Biochemist: The target is the head-to-tail stopper protein: MTDMLAMWWTIPIAVERLTGSGPYGDKFAAPTTEVGRLTRKQKLVRNAAGEEVVASATWSGPLDTPAIPPGSRVTLPGEADTRTVIASGRSEALPITPNHYRIEVE

The starting design is a 90-residue minibinder: SSFEKSVKIAIKALEKIIKKGDDDAKEDAQPLLPFAKNLLAEVESSGGSDSAALKSKVKFLLKSVAFLIDMYGIDIDDQAELAAAFARLD

Structure prediction before any mutation:
């Protein structure tokens, strides 16, 4: 088992996965650290409702990253406040294009 | 040789990433360029040997370059050529 992209996964984020809703708002799991690659570049992405919204950062990591549902919260390196995940999922493409997990955040 | 051609394809794509990419893309791509140039010299000196070590390095280079193009959204069309080069190593 060899992840040829493992050397690229060096940037940690703290992830609070959305687990549900309650009477006082959304519920989140305890923070975990996910290590991958981060770009801070604005781009248009499509949210769960099909609307185009602006993402301010993209994180990529190992394909086997536990799912990070839209609505989850992430804390990026050097930031005190959380950002909301707009879109997430496994990114698969042509045979050479590396398979990885990707999230887009506000 | 096939390895030599593959490394040259990767170097061409890396130079485009460095030219067109933002500062972050340049930072990630720049260390791969001397790695690729050293690998080209190693491949040329081996006469196209089927060394498993050289094959692994060439595959790593091709895959890393393809990943950088995808991750940074570089507007170049080298992906197909990279994919073909990678497939020929099997």
């Amino acid at each position: 088992m060899t992840d040829m992209l493992a050397m690229w996964w060096t940037i940690p984020i703290a992830v609070e996965r959305l687990t549900g809703s309650g009477p006082y708002g959304d519920k989140f799991a305890a923070p975990t650290t996910e290590v991958g690659r981060l770009t801070r570049k604005q781009k248009l992405v499509r949210n769960a409702a099909g609307e185009e919204v602006v993402a301010s950062a993209t994180w990529s990591g190992p394909l086997d990253t536990p799912a990070i549902p839209p609505g989850s919260r992430v804390t990026l390196p050097g930031e005190a406040d959380t950002r909301t995940v707009i879109a997430s999922g496994r990114s698969e493409a042509l045979p050479i294009t590396p398979n990885h997990y990707r999230i887009e955040v506000e | 040789s096939s390895f030599e051609k593959s490394v040259k394809i990767a170097i061409k794509a890396l130079e485009k990433i460095i030219k067109k990419g933002d500062d972050d893309a340049k930072e990630d791509a720049q260390p791969l360029l001397p790695f690729a140039k050293n690998l080209l010299a190693e491949v040329e000196s081996s006469g196209g040997s089927d060394s498993a070590a050289l094959k692994s390095k060439v595959k790593f280079l091709l895959k890393s370059v393809a990943f950088l193009i995808d991750m940074y959204g570089i507007d170049i069309d080298d992906q197909a050529e990279l994919a073909a080069a990678f497939a020929r190593l099997d």

How does it sit?

Structural biologist: Mainly on its third helix. Binder F67 lies against target L5, W8, W9 and P98, while binder D28 and D70 form salt bridges with target R37 and R102. Every effect here rests on how a structure prediction rates the interface, so structures and outcomes are computed, not measured.

Biochemist: Take the binder mutant S64->V/L68->R. Both original residues touch target W8, with S64 hydrogen bonding to it.

Structural biologist: It ranks lower, with no reliable placement. Valine cannot make that hydrogen bond and arginine brings charge to a greasy contact, so either could be responsible.

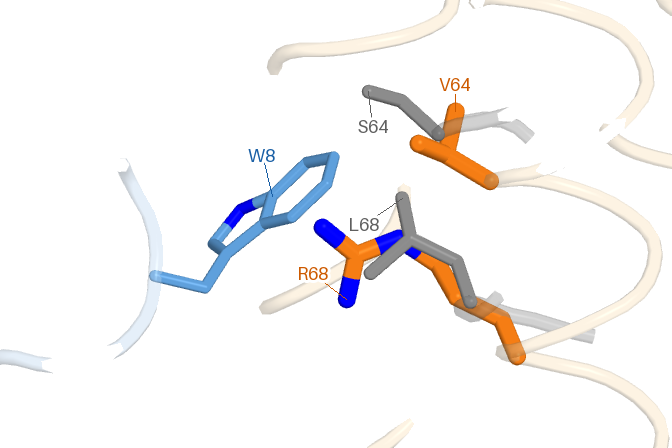
S64->V/L68->R beside target W8, with old side chains gray, new ones orange and target residues blue. Throughout, dashed lines are the polar contacts of just the one model drawn; the text goes by what most predictions agree on, which may be fewer bonds.

Biochemist: And F60->Y/M71->P? F60 rests on target M7, and M71 on target R37 and T39.

Structural biologist: The modelled interaction gets weaker and the pose is uncertain. Proline probably disrupts the third helix, though the tyrosine may contribute.

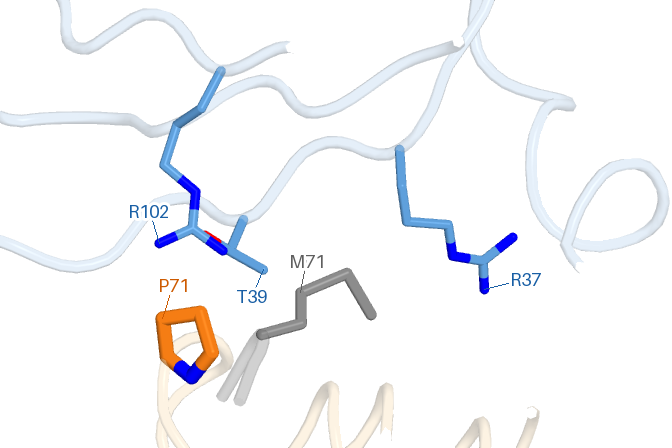
M71->P overlaid on the earlier pose, near target R37, T39 and R102.

Biochemist: S64->W/D70->W replaces the partners of target W8 and R102.

Structural biologist: That is predicted to weaken binding, and no dependable pose emerges. Two bulky rings may not fit, and the acid is gone.

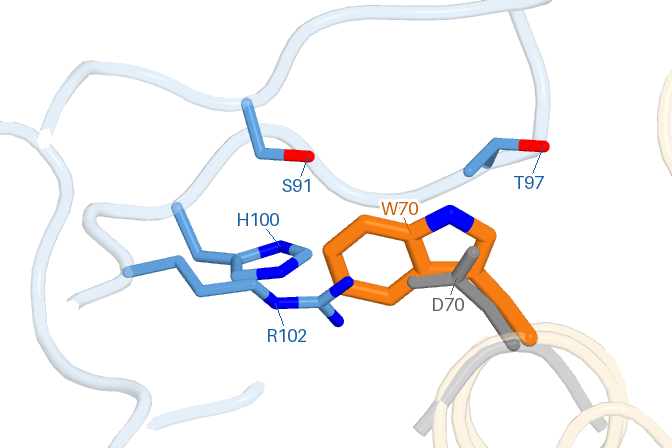
D70->W overlaid on the earlier pose, near target S91, H100 and R102.

Biochemist: What about L62->I/M71->F? L62 only grazes target I96, and M71 meets R37 and T39.

Structural biologist: This pair is expected to enhance affinity and becomes the working design. I62 remains peripheral, while F71 spreads across target strand residues R37, L38, T39, T58, W59 and S60. A flat ring covering that surface is the likely reason, although neither change appears alone.

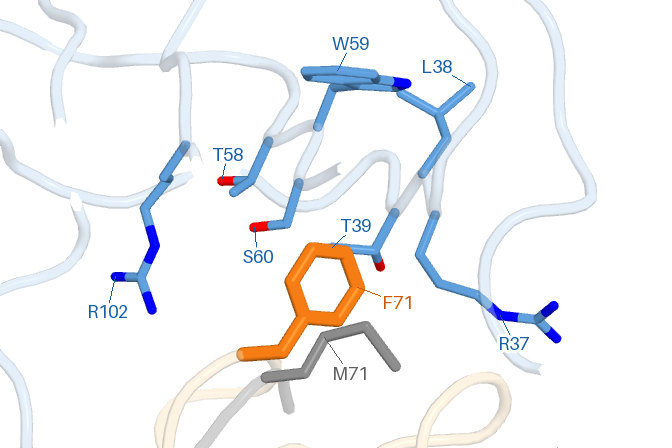
M71->F against target R37 to T39 and T58 to S60.

Biochemist: F60->Q swaps out the ring on target M7.

Structural biologist: The ranking is essentially unchanged, so F60 stays. Glutamine still touches M7 and hydrogen bonds to the backbone of target M4, perhaps making up for the ring.

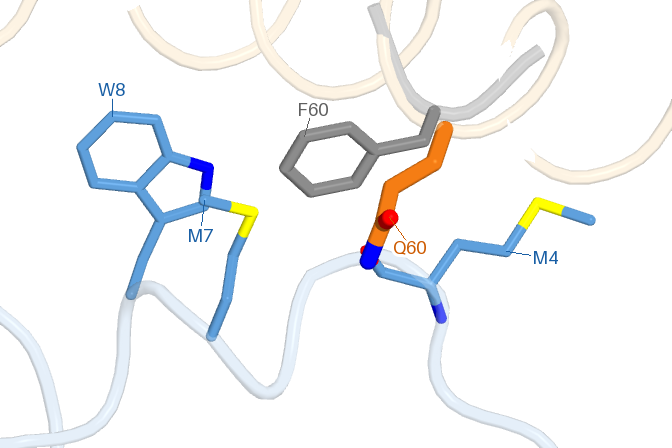
F60->Q beside target M4, M7 and W8.

Biochemist: D70->Y? Here the aspartate contacts target A93, hydrogen bonds to S91 and H100, and holds R102 by a salt bridge and a backbone hydrogen bond.

Structural biologist: It is inferior by the score and cannot be placed reliably. This polar site apparently favors a compact acid over a neutral ring.

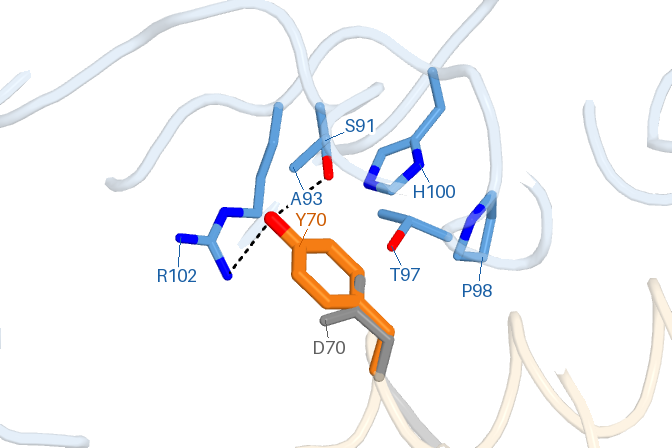
D70->Y near target S91, A93, H100 and R102.

Biochemist: Consider F67->Y/A83->Q. F67 now sits among target L5, W8, W9, S60 and H100, while A83, on the fourth helix, touches I96.

Structural biologist: Predicted binding weakens, leaving the pose in doubt. Burying a hydroxyl could be costly, but so could enlarging the alanine.

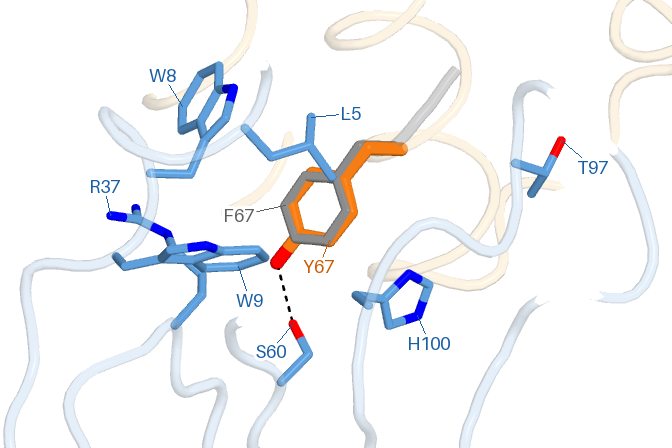
F67->Y among target L5, W8, W9, S60 and H100.

Biochemist: And F67->S alone, in that same pocket?

Structural biologist: It ranks far lower, without a trustworthy pose. Serine presumably leaves a largely hydrophobic pocket unfilled.

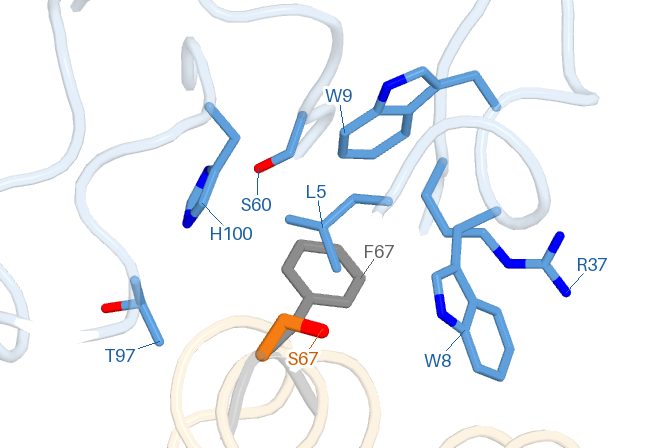
F67->S overlaid on the earlier pose, near target L5, W8 and W9.

Biochemist: F60->P/F71->Y alters the rings on target M7 and the strand surface around T39.

Structural biologist: The modelled interaction gets much weaker, and its geometry is unresolved. A helical proline is an obvious suspect, so this says little about tyrosine itself.

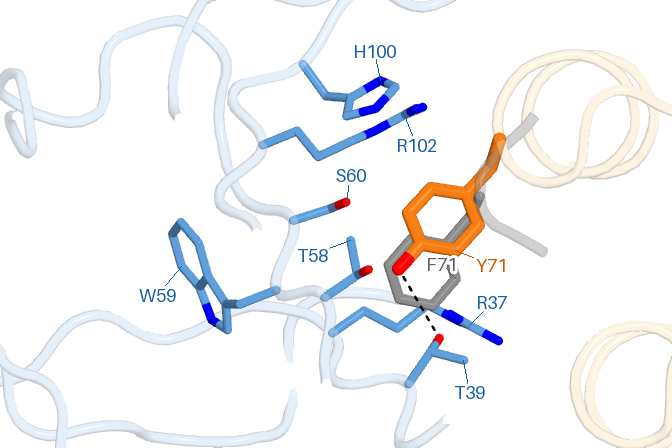
F71->Y near target R37, T39, W59 and S60.

Biochemist: How about A66->Y/L68->W? A66 touches target I96, and L68 touches W8.

Structural biologist: The pair is expected to reduce affinity. Y66 meets target P98 instead, and W68 reaches R37 as well as W8. Binder F60 gains contact with W8, but D28 and F67 lose theirs, which suggests crowding.

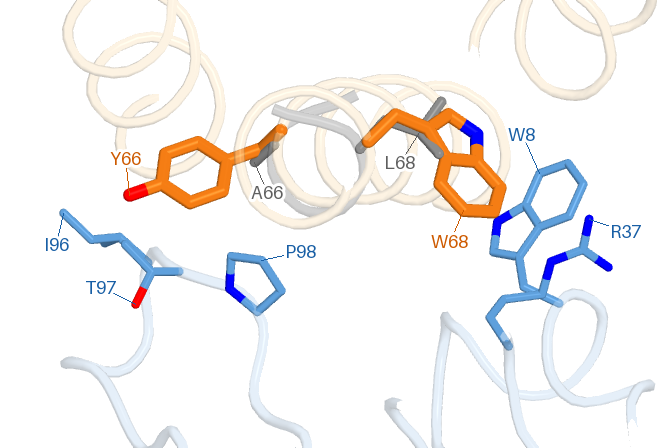
A66->Y/L68->W with target W8, R37, I96 and P98.

Biochemist: K63->V? The lysine lies along target M4, L5 and N99.

Structural biologist: It ranks higher and joins the working design. Valine keeps the M4 and L5 contacts, dropping N99, and binder A66 gains target A93. A short, uncharged side chain plausibly suits those hydrophobic neighbors better.

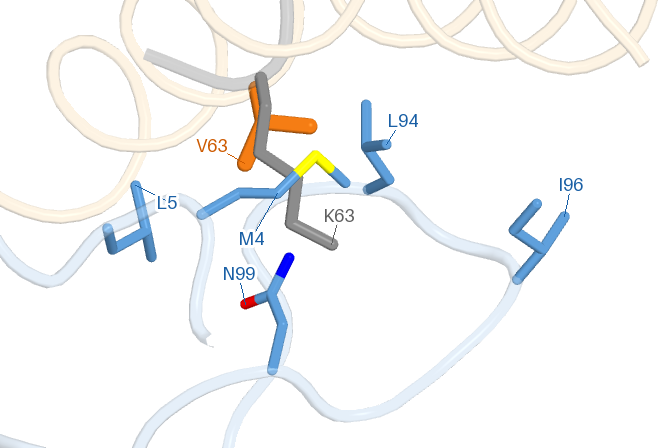
K63->V beside target M4, L5 and N99.

Biochemist: What does L68->W do by itself, replacing the leucine on target W8?

Structural biologist: The modelled interaction weakens. Again W68 adds R37 and F60 meets W8, while binder D28, L32 and F67 all lose W8. Tryptophan alone seems enough to displace its neighbors.

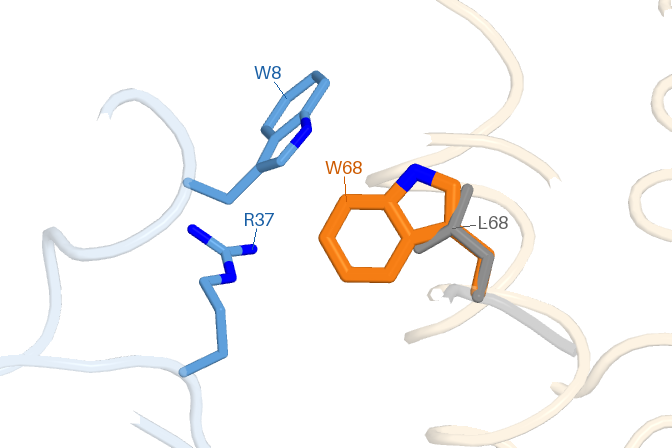
L68->W beside target W8 and R37.

Biochemist: Q79->E, on the fourth helix? The glutamine hydrogen bonds to the backbone of target A93.

Structural biologist: That is inferior by the score. E79 makes no lasting target contact, possibly because glutamate cannot donate a hydrogen bond to a backbone carbonyl.

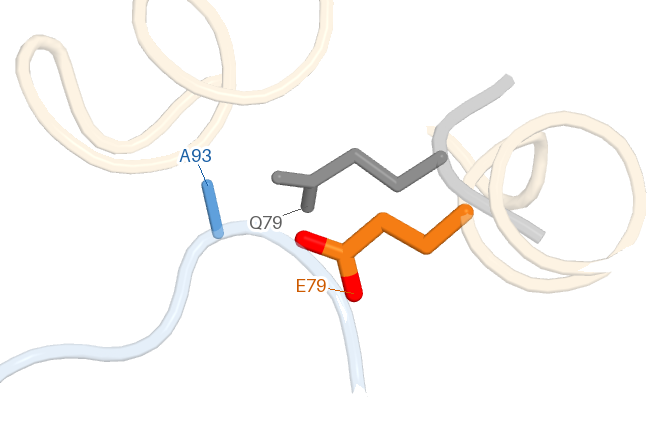
Q79->E near target A93.

Biochemist: Then S64->T/Y72->H. S64 hydrogen bonds to target W8, and Y72 leans on T39.

Structural biologist: Expected affinity falls sharply. T64 touches W8 without the hydrogen bond, H72 trades T39 for hydrogen bonds to target K41, and binder F71 loses W59. Those losses may outweigh the new bonds, but the blame cannot be divided.

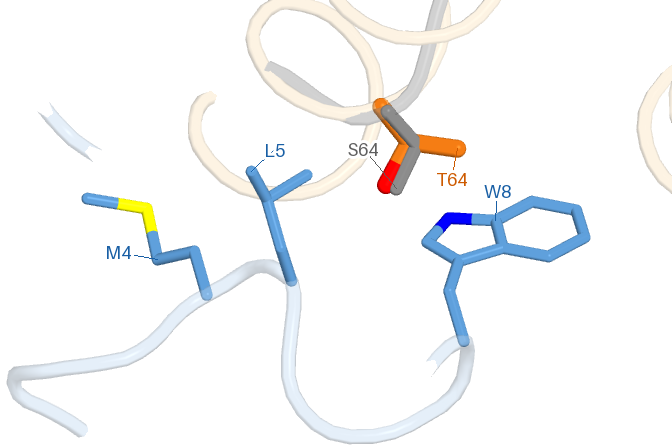
S64->T beside target M4, L5 and W8.

Biochemist: D70->Y/F71->D replaces the acid on target R102 and the ring across the strands.

Structural biologist: It ranks far lower, with no settled pose. Moving the acid along by one position apparently replaces neither the salt bridge nor the hydrophobic cover.

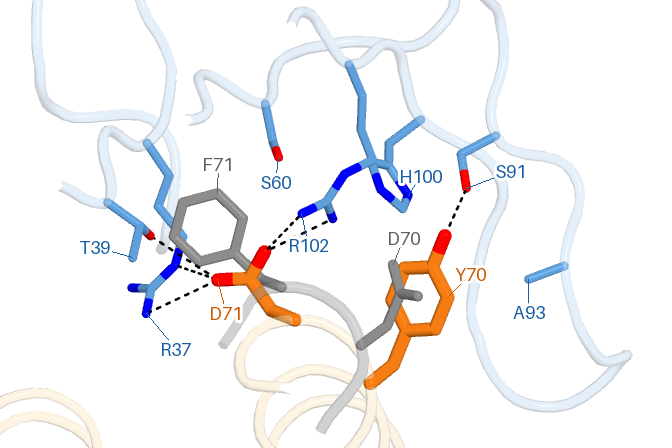
D70->Y/F71->D near target R37, T39, H100 and R102.

Biochemist: And S64->N/G73->D? S64 bonds to target W8, while G73, in the loop after the third helix, has no consistent contact.

Structural biologist: This is predicted to strengthen binding, and both enter the working design. N64 keeps the W8 hydrogen bond and adds one to the target M4 backbone. D73 forms salt bridges with target K43 and R102. Binder D70 also gains a hydrogen bond to H100, though F86 loses M4. Both changes look helpful, but their shares are unknown.

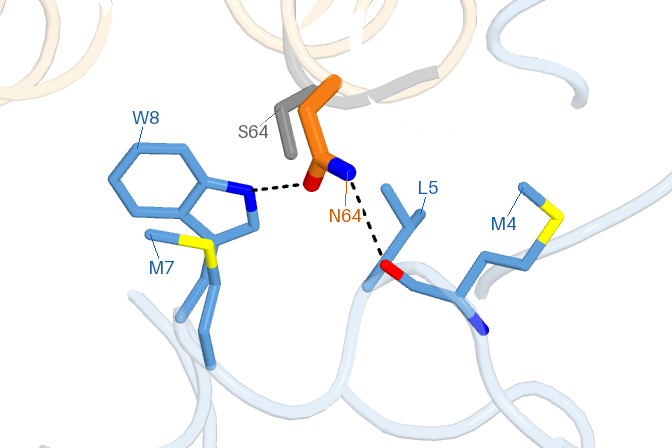
S64->N with target M4, L5, M7 and W8.

Biochemist: What of F60->Q/A66->L? F60 covers target M7, and A66 now touches A93 and L94.

Structural biologist: The mutant ranks lower. Q60 shifts onto M4 and bonds to its backbone, while N64 loses its own bond there. L66 keeps only L94, and D70 loses its hydrogen bonds to H100 and R102. Glutamine was neutral earlier, so leucine's bulk is suspect, but Q60 may now compete with N64.

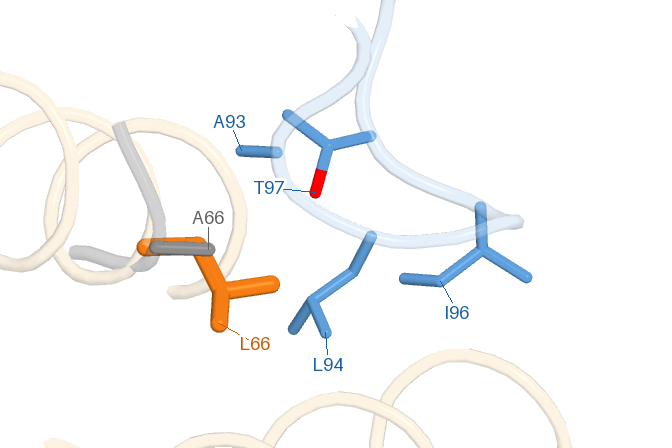
A66->L near target A93, L94 and I96.

Biochemist: Which design comes out best overall?

Structural biologist: The one carrying L62->I/K63->V/S64->N/M71->F/G73->D. It ranks far above the start, with a confidently predicted interface: SSFEKSVKIAIKALEKIIKKGDDDAKEDAQPLLPFAKNLLAEVESSGGSDSAALKSKVKFLIVNVAFLIDFYDIDIDDQAELAAAFARLD

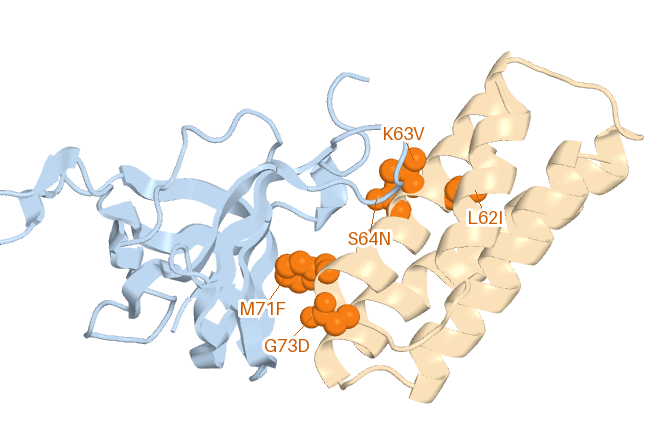
The final complex, target pale blue and binder pale orange, with changed side chains as orange spheres.

Biochemist: So what does this target want from a binder?

Structural biologist: The predictions favor a helix with hydrophobic anchors flanked by polar contacts. Binder F67 fills the pocket by target L5, W8 and W9, and F71 covers the neighboring strands. Compact V63 suits target M4 and L5, and L68 fits beside W8. Position 64 seems to need a modest side chain that hydrogen bonds to W8, with asparagine also reaching the M4 backbone. Acids at 70 and 73 match target R102 and K43.

They disfavor shrinking F67, putting tyrosine at 70, tryptophan at 68 or glutamate at 79. Judging only from paired changes, it also looks best to avoid bulk at 66 and proline within the third helix.